Client: Which surface of the target does this binder cover?

Consultant: It covers a patch made mostly of loops, where histidines and positively charged side chains lie beside exposed leucines and aromatic rings. The target is the SMP-30/Gluconolaconase/LRE-like region of a protein from the PVC group.

Client: The target sequence is: MIDLRHPLRRFLGTLTIANALILSSAAIGNANDSPPAQWPDSIVCEGDYQHHLQGVCVDRHAQVYWSFTTQLVKTDSQGRVLKQLAVPNHHGDLCILGDQIYVAVNLGLFNDPAGNADSWVYVYDAKTLDLVSKHEVQEVFHGAGGIGVREGHFFVVGGLPDGVQENYVYEYDASFRFLKKHVIDSKWTHLGIQTATFHDGQWWFGCYGTPKILLTTDADFKLRGRFEFDCSLGVVGVSPREGAASGKILFAKGPRTSDGRHLGSLHAARPDPQVGLVEVDPPTEVEE

The starting minibinder, 63 residues long, is: VVLQVTEEQIEEMMGMSDDDAEDYLDYIVFNQENALGLDEGDADDLEEQAREFLRRFIEAKRQ

The two are predicted to dock like this:
């Protein structure tokens, strides 16, 4: 299982000039590594990145892991960069189980009607961001783009060619043996499903589109809702912390800078039966 | 390196919103970067061409 000893961080990390600046300003300036009593209503990832945000996950210590397609970024709960790793294109959405993060990766084509994907799950140590293992998930025919976890099994989602009137979820066990292709009666979504999380007995799937589409299903992928809410750049459920009444849903935003680089932020939301999610205390906009 | 967008891809983009066309173009660019094994400098150049292509595409579509 450890045949590839090519650490992506070593291979690409020396080429990232912005990485050194971000690490020196963020990591040294704040040494508070204790998790907060509860999640803040928003977290802004320090820095800007060459490629857009694909997904976010959080650990039990309130550290945040951001996938920017070619950069894997670890921050504290205040968005300060603790570690950053250059990774191959295309690192998609990610999830955490125990002390490891699992990233949906496609090294081939996305959304091609003939397939021609090269779908993988890469596993990284959450503390060090060292690559631990790689697993083929070639059943994900149009490219692995997102991943969630439930009860120790992994659920990979991905792209679709135009016109497909349903979505697929590919279930793997803890050793990444393929178990089942599940079908969501979603109707059409633009380019498949981008992000996934399981929270409070329900799957939450972020999709592209105009408007962006949020799908919800039960644990067996029976559709519960289709809403206009943008979770396409990240959605993650967080469990209640000690003293908290309930967990929360976090969703990501990723605007571009004027020169085309990408930002990332994570925001709290609560479930709503009419619109899917409602952002909790959205930031006050400066006269835009 | 030169960005490649087929006439079929352009026709598909004509049927999309501007935001959907941008998302679609992003994966076209990814597929070319991956297929060609581009280094960071060549990938940046291709992505700059893609931004300019999208701008011209949106302007042309509004005519």

What are the comparisons based on?

Consultant: The complexes are computer models, so structures and binding outcomes alike are predicted, not measured. Each variant carries substitutions in the best binder so far, the incumbent, and is compared with it.

Client: What does glutamate 47 to asparagine do?

Consultant: The modelled interaction gets weaker. Glu47, in the binder's third helix, hydrogen bonds to the target's Gln50 and His51. A shorter, neutral asparagine may not reach them as well, though the variant has no reliable pose to check.

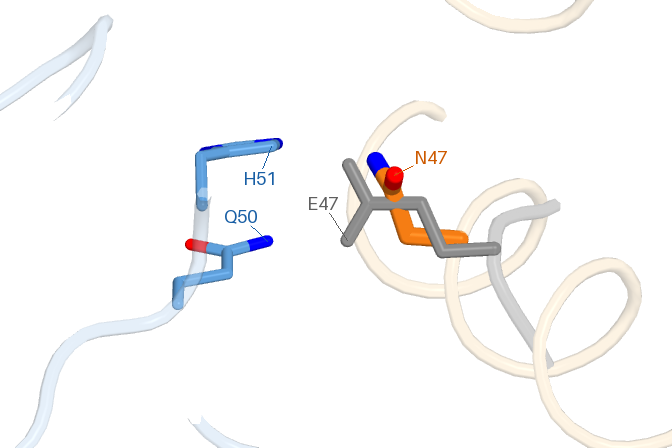
Glutamate 47 to asparagine, with the old side chain gray, the new one orange, and target Gln50 and His51 blue. These views use one predicted model apiece and draw its polar contacts as dashes; some don't hold up in repeat predictions, and the text doesn't count them.

Client: And aspartate 20 to glutamine?

Consultant: This also weakens the modelled interaction. Asp20, in the binder's second helix, rests against target His190 and Gly209 and hydrogen bonds with His190 and Thr210. Glutamine may be too long for that spot, but its placement is uncertain.

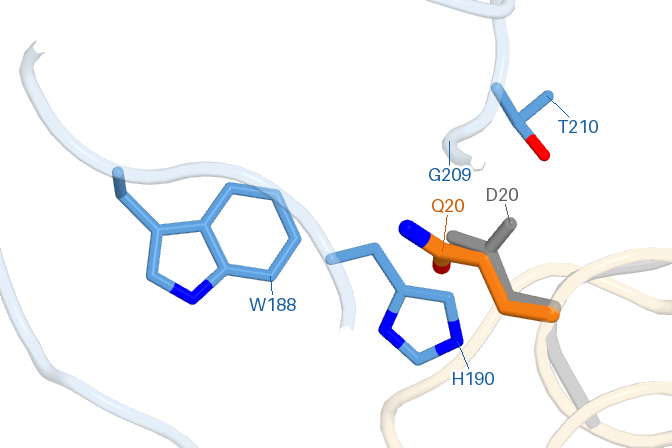
Aspartate 20 to glutamine, overlaid on the earlier pose beside target His190, Gly209 and Thr210.

Client: What about methionine 16 to glutamine?

Consultant: The modelled interaction gets stronger, and this variant becomes the incumbent. Met16, in a binder loop, lies against target His190, whereas Gln16 only grazes His190 and Thr210. The binder shifts: its Glu12 now meets His190 and hydrogen bonds to it, its Asp19 gains a backbone hydrogen bond with target Arg256, and its Ser17 leaves Thr210. The benefit plausibly comes from this repositioning.

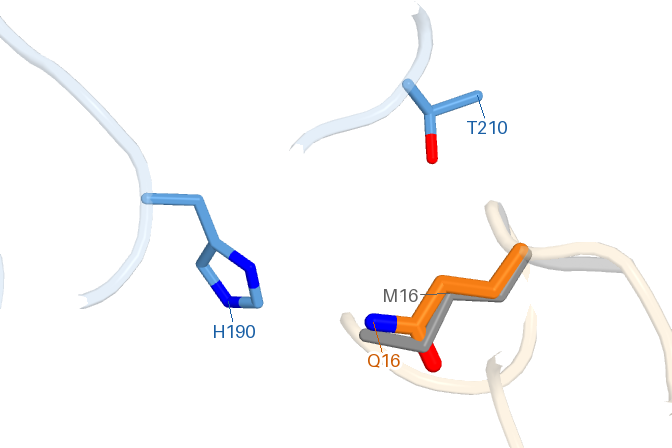
Methionine 16 to glutamine near target His190 and Thr210, with the old binder overlaid on the new pose.

Client: How does aspartate 20 to glutamate fare?

Consultant: It makes the modelled interaction much weaker. In the shifted pose, binder Asp20 forms a salt bridge with target Lys212. Glutamate keeps the charge and adds one methylene, yet the variant cannot be placed with confidence. That suggests length matters here, as it may have for glutamine.

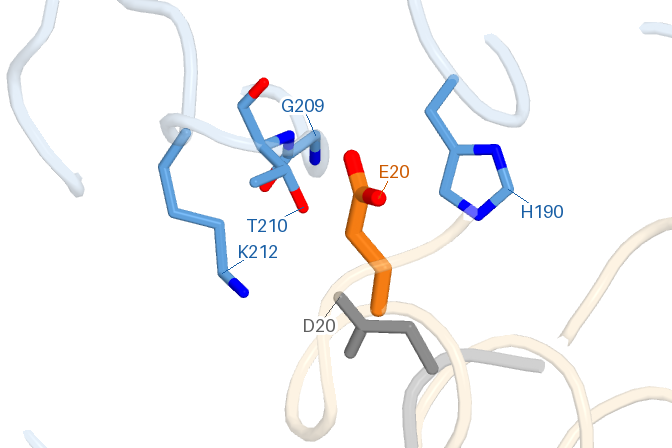
Aspartate 20 to glutamate, with target His190, Thr210 and Lys212.

Client: Suppose aspartate 23 to isoleucine comes with tyrosine 27 to leucine?

Consultant: Together they strengthen the modelled interaction, and both are kept. In the second helix, binder Asp23 touches target His52 and pairs with Arg256; Ile23 gives up that salt bridge and lies against His52 and Tyr208. Binder Tyr27 contacts target Phe110, Asn111 and Leu191, while Leu27 retains only Phe110. Nonpolar side chains probably suit these rings, but hydrogen bonds also appear elsewhere, to target Gln50, His52 and His262, and neither substitution can be credited alone.

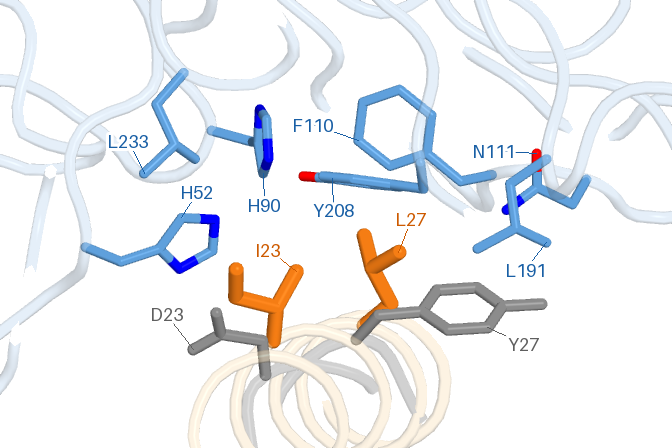
Aspartate 23 to isoleucine and tyrosine 27 to leucine, among target His52, Phe110, Leu191 and Tyr208.

Client: What happens with asparagine 34 to glutamate?

Consultant: The modelled interaction becomes far weaker. Asn34, in the binder's second helix, hydrogen bonds to the backbone of target Leu107 and Gly108. Its amide can donate hydrogen bonds, which a carboxylate cannot. That is a likely cause, although no dependable pose shows it.

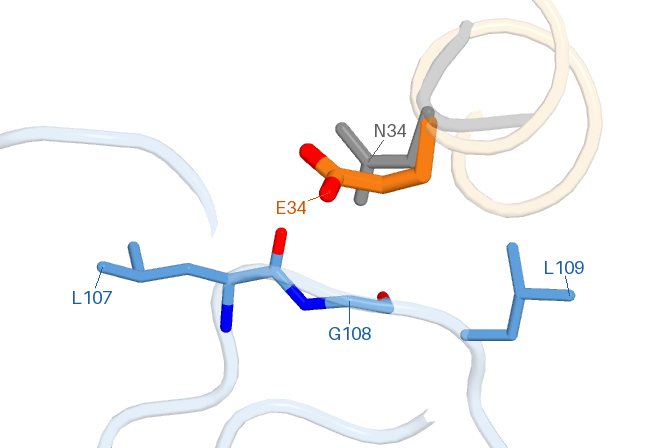
Asparagine 34 to glutamate, superimposed on the earlier pose by target Leu107, Gly108 and Leu109.

Client: And aspartate 26 to glutamate, phenylalanine 30 to methionine and glutamate 47 to asparagine together?

Consultant: A much weaker modelled interaction results. In the incumbent's second helix, Asp26 hydrogen bonds to target His52, and Phe30 sits against target Asn89, His90 and Phe110. Binder Glu47 holds Gln50 and His51. The new contacts are unresolved; Asn47 is unfavorable alone in the starting design, but the blame here cannot be divided.

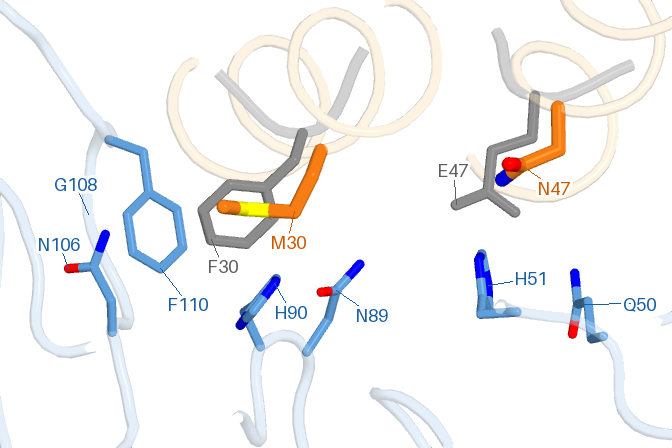
Phenylalanine 30 to methionine and glutamate 47 to asparagine, with target Gln50, His51, His90 and Phe110.

Client: What about glutamate 11 to aspartate, with aspartate 26 to glutamate and phenylalanine 30 to methionine?

Consultant: Again the modelled interaction is far weaker. Position 11, in the binder's first helix, makes no lasting target contact with either side chain. Binder Glu26 keeps the bond to target His52 and adds His262, while Met30 keeps target His90 and Phe110 but loses Asn89. These modest changes don't explain so large a drop.

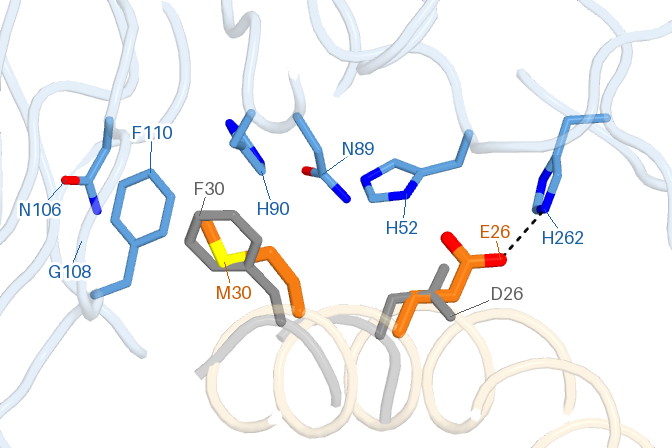
Aspartate 26 to glutamate and phenylalanine 30 to methionine, with target His52, His90, Phe110 and His262.

Client: How about glutamate 22 to lysine?

Consultant: That sharply weakens the modelled interaction. Glu22, in the binder's second helix, forms a salt bridge with target Arg256 and a hydrogen bond with His262. Lysine would bring a positive charge toward the arginine, so repulsion is a reasonable inference, though the pose is uncertain.

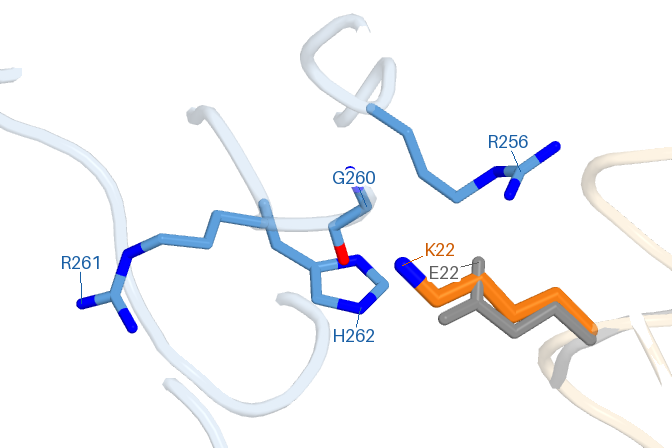
Glutamate 22 to lysine, overlaid on the earlier pose near target Arg256 and His262.

Client: What comes of glutamate 22 to alanine, with aspartate 26 to glutamate and phenylalanine 30 to methionine?

Consultant: The modelled interaction gets much stronger, and all three enter the incumbent. Binder Ala22 still touches target Arg256, without the salt bridge or the bond to His262. Binder Glu26 now lies against target His51 and His262 and hydrogen bonds to His262 and to both the side chain and backbone of His52. Met30 covers target Asn89, His90 and Phe110, as phenylalanine does. Elsewhere, binder Asp19 settles against Arg256, and Glu47 loses its bond to target Gln50.

The same Glu26 and Met30 appear in two much poorer variants that retain Glu22. Perhaps alanine frees room near His262 and removes a negative charge one helical turn from Glu26. Those variants each carry another substitution too, so this remains an inference.

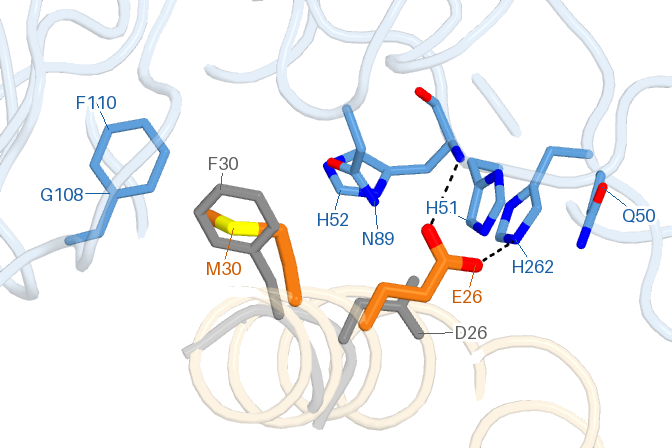
Aspartate 26 to glutamate and phenylalanine 30 to methionine, beside target His51, His52, Asn89, Phe110 and His262.

Client: What does alanine 35 to phenylalanine do?

Consultant: The modelled interaction is essentially unchanged, so alanine stays. Ala35, in the binder's second helix, just brushes target Leu109, and phenylalanine makes fuller contact with it. Extra nonpolar contact here apparently adds little.

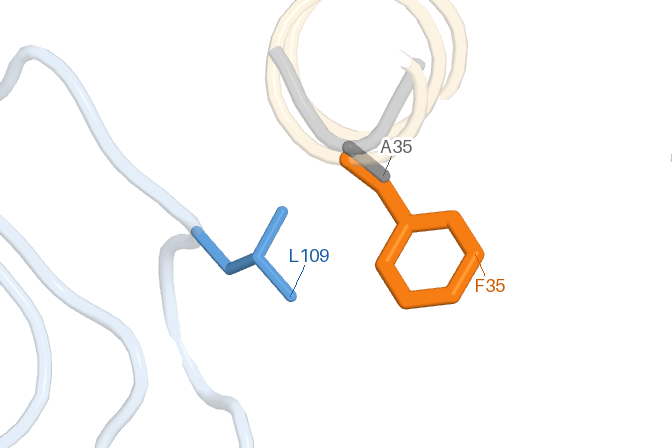
Alanine 35 to phenylalanine, next to target Leu109.

Client: And aspartate 18 to asparagine with glutamate 47 to leucine?

Consultant: The pair leaves the modelled interaction far weaker. Binder position 18, in the second helix, only skims target Arg256 either way. Leu47 touches target Gln50 and His51 but cannot replace glutamate's hydrogen bond to His51, and binder Arg51 ends up near target Arg261. The lost bond and the neighboring positive charges may both contribute.

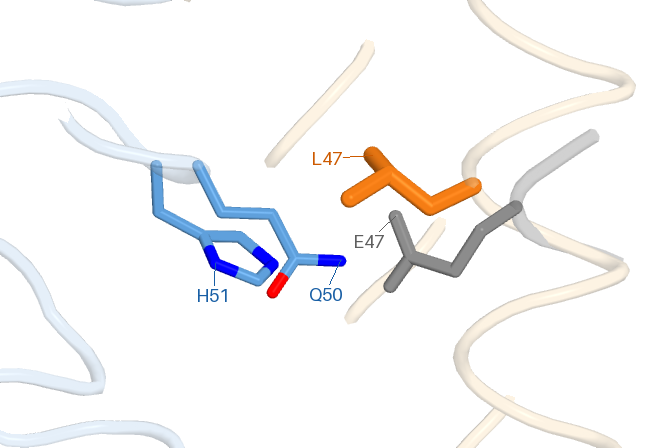
Glutamate 47 to leucine, with target Gln50 and His51.

Client: How does glutamate 26 to threonine turn out?

Consultant: The modelled interaction weakens greatly. Binder Glu26 spans target His51, His52 and His262, and a short, neutral, branched threonine probably cannot. No trustworthy pose emerges, but this lone substitution shows that the prediction depends on position 26.

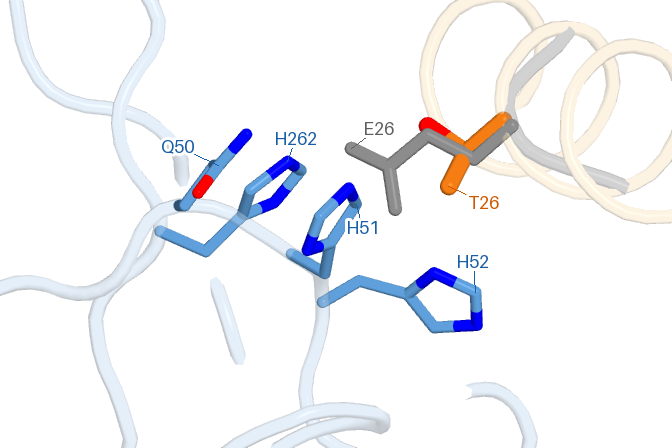
Glutamate 26 to threonine, superimposed on the earlier pose among target His51, His52 and His262.

Client: What about glutamate 12 to aspartate plus aspartate 20 to lysine?

Consultant: They give a much weaker modelled interaction. Glu12, in the binder's first helix, leans on target His190, and Asp20 pairs with target Lys212. Shortening one may lose His190, while reversing the other's charge may repel Lys212. The variant has no settled pose, and the effects can't be separated.

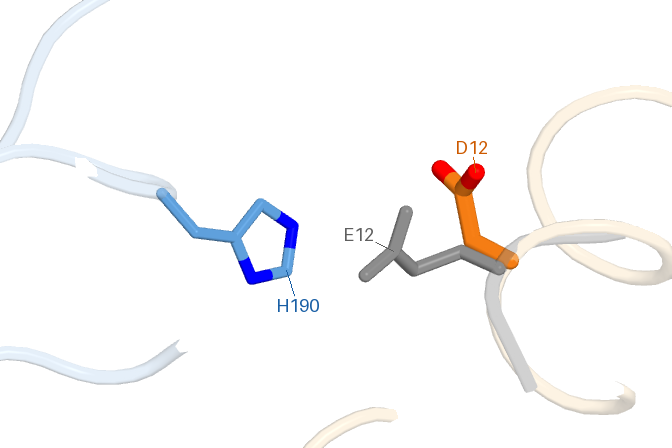
Glutamate 12 to aspartate, overlaid on the earlier pose beside target His190.

Client: And aspartate 19 to tyrosine, isoleucine 23 to alanine and glutamate 47 to serine?

Consultant: Here too the modelled interaction gets far weaker. In the incumbent, Asp19 on the second helix forms a salt bridge with target Arg256, Ile23 meets target His52 and Tyr208, and Glu47 bonds to target His51. The substitutions remove charge, bulk and reach, and any of those losses could matter. Where this variant sits is unclear.

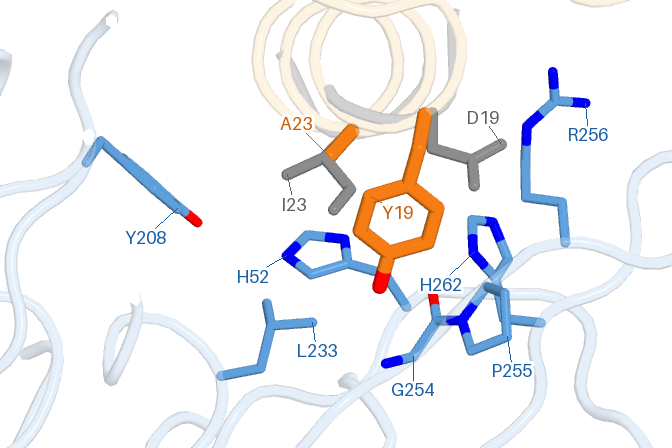
Aspartate 19 to tyrosine and isoleucine 23 to alanine, overlaid on the earlier pose near target His52, Tyr208 and Arg256.

Client: Which design comes out best overall?

Consultant: It is the incumbent carrying Gln16, Ala22, Ile23, Glu26, Leu27 and Met30. Its modelled interaction is much stronger than the starting design's, and its interface is predicted with confidence.

Its sequence is: VVLQVTEEQIEEMMGQSDDDAAIYLELIVMNQENALGLDEGDADDLEEQAREFLRRFIEAKRQ

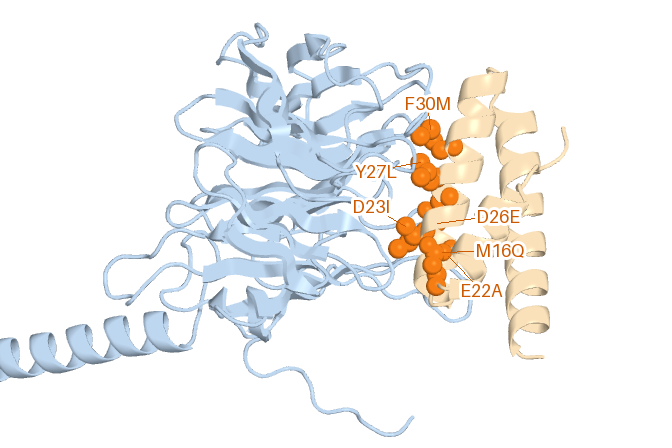
The whole final complex, with the target pale blue, the binder pale orange, and side chains that differ from the start as orange spheres.

Client: So what does this target want from a binder?

Consultant: The predictions favor an interface carried by the binder's second helix. Its nonpolar stripe puts Ile23 against target His52 and Tyr208, Tyr24 against target Leu191, and Leu27 and Met30 against target Phe110.

Around that stripe, they favor polar side chains of suitable length and charge. Binder Asp19 and Asp20 pair with target Arg256 and Lys212, a long Glu26 reaches the target's histidines with a small Ala22 nearby, and the amides of Asn31 and Asn34 bond to the target backbone from Leu107 to Phe110. From the flanking helices, Glu12 meets target His190 and Glu47 bonds to target His51.

In the binder, the predictions argue against lengthening Asp20, placing lysine at 22, swapping Glu26 for threonine, putting glutamate at 34, or replacing Glu47 with a shorter, neutral residue. They also favor judging positions 22, 26 and 30 together, since the same substitutions fare very differently in different company.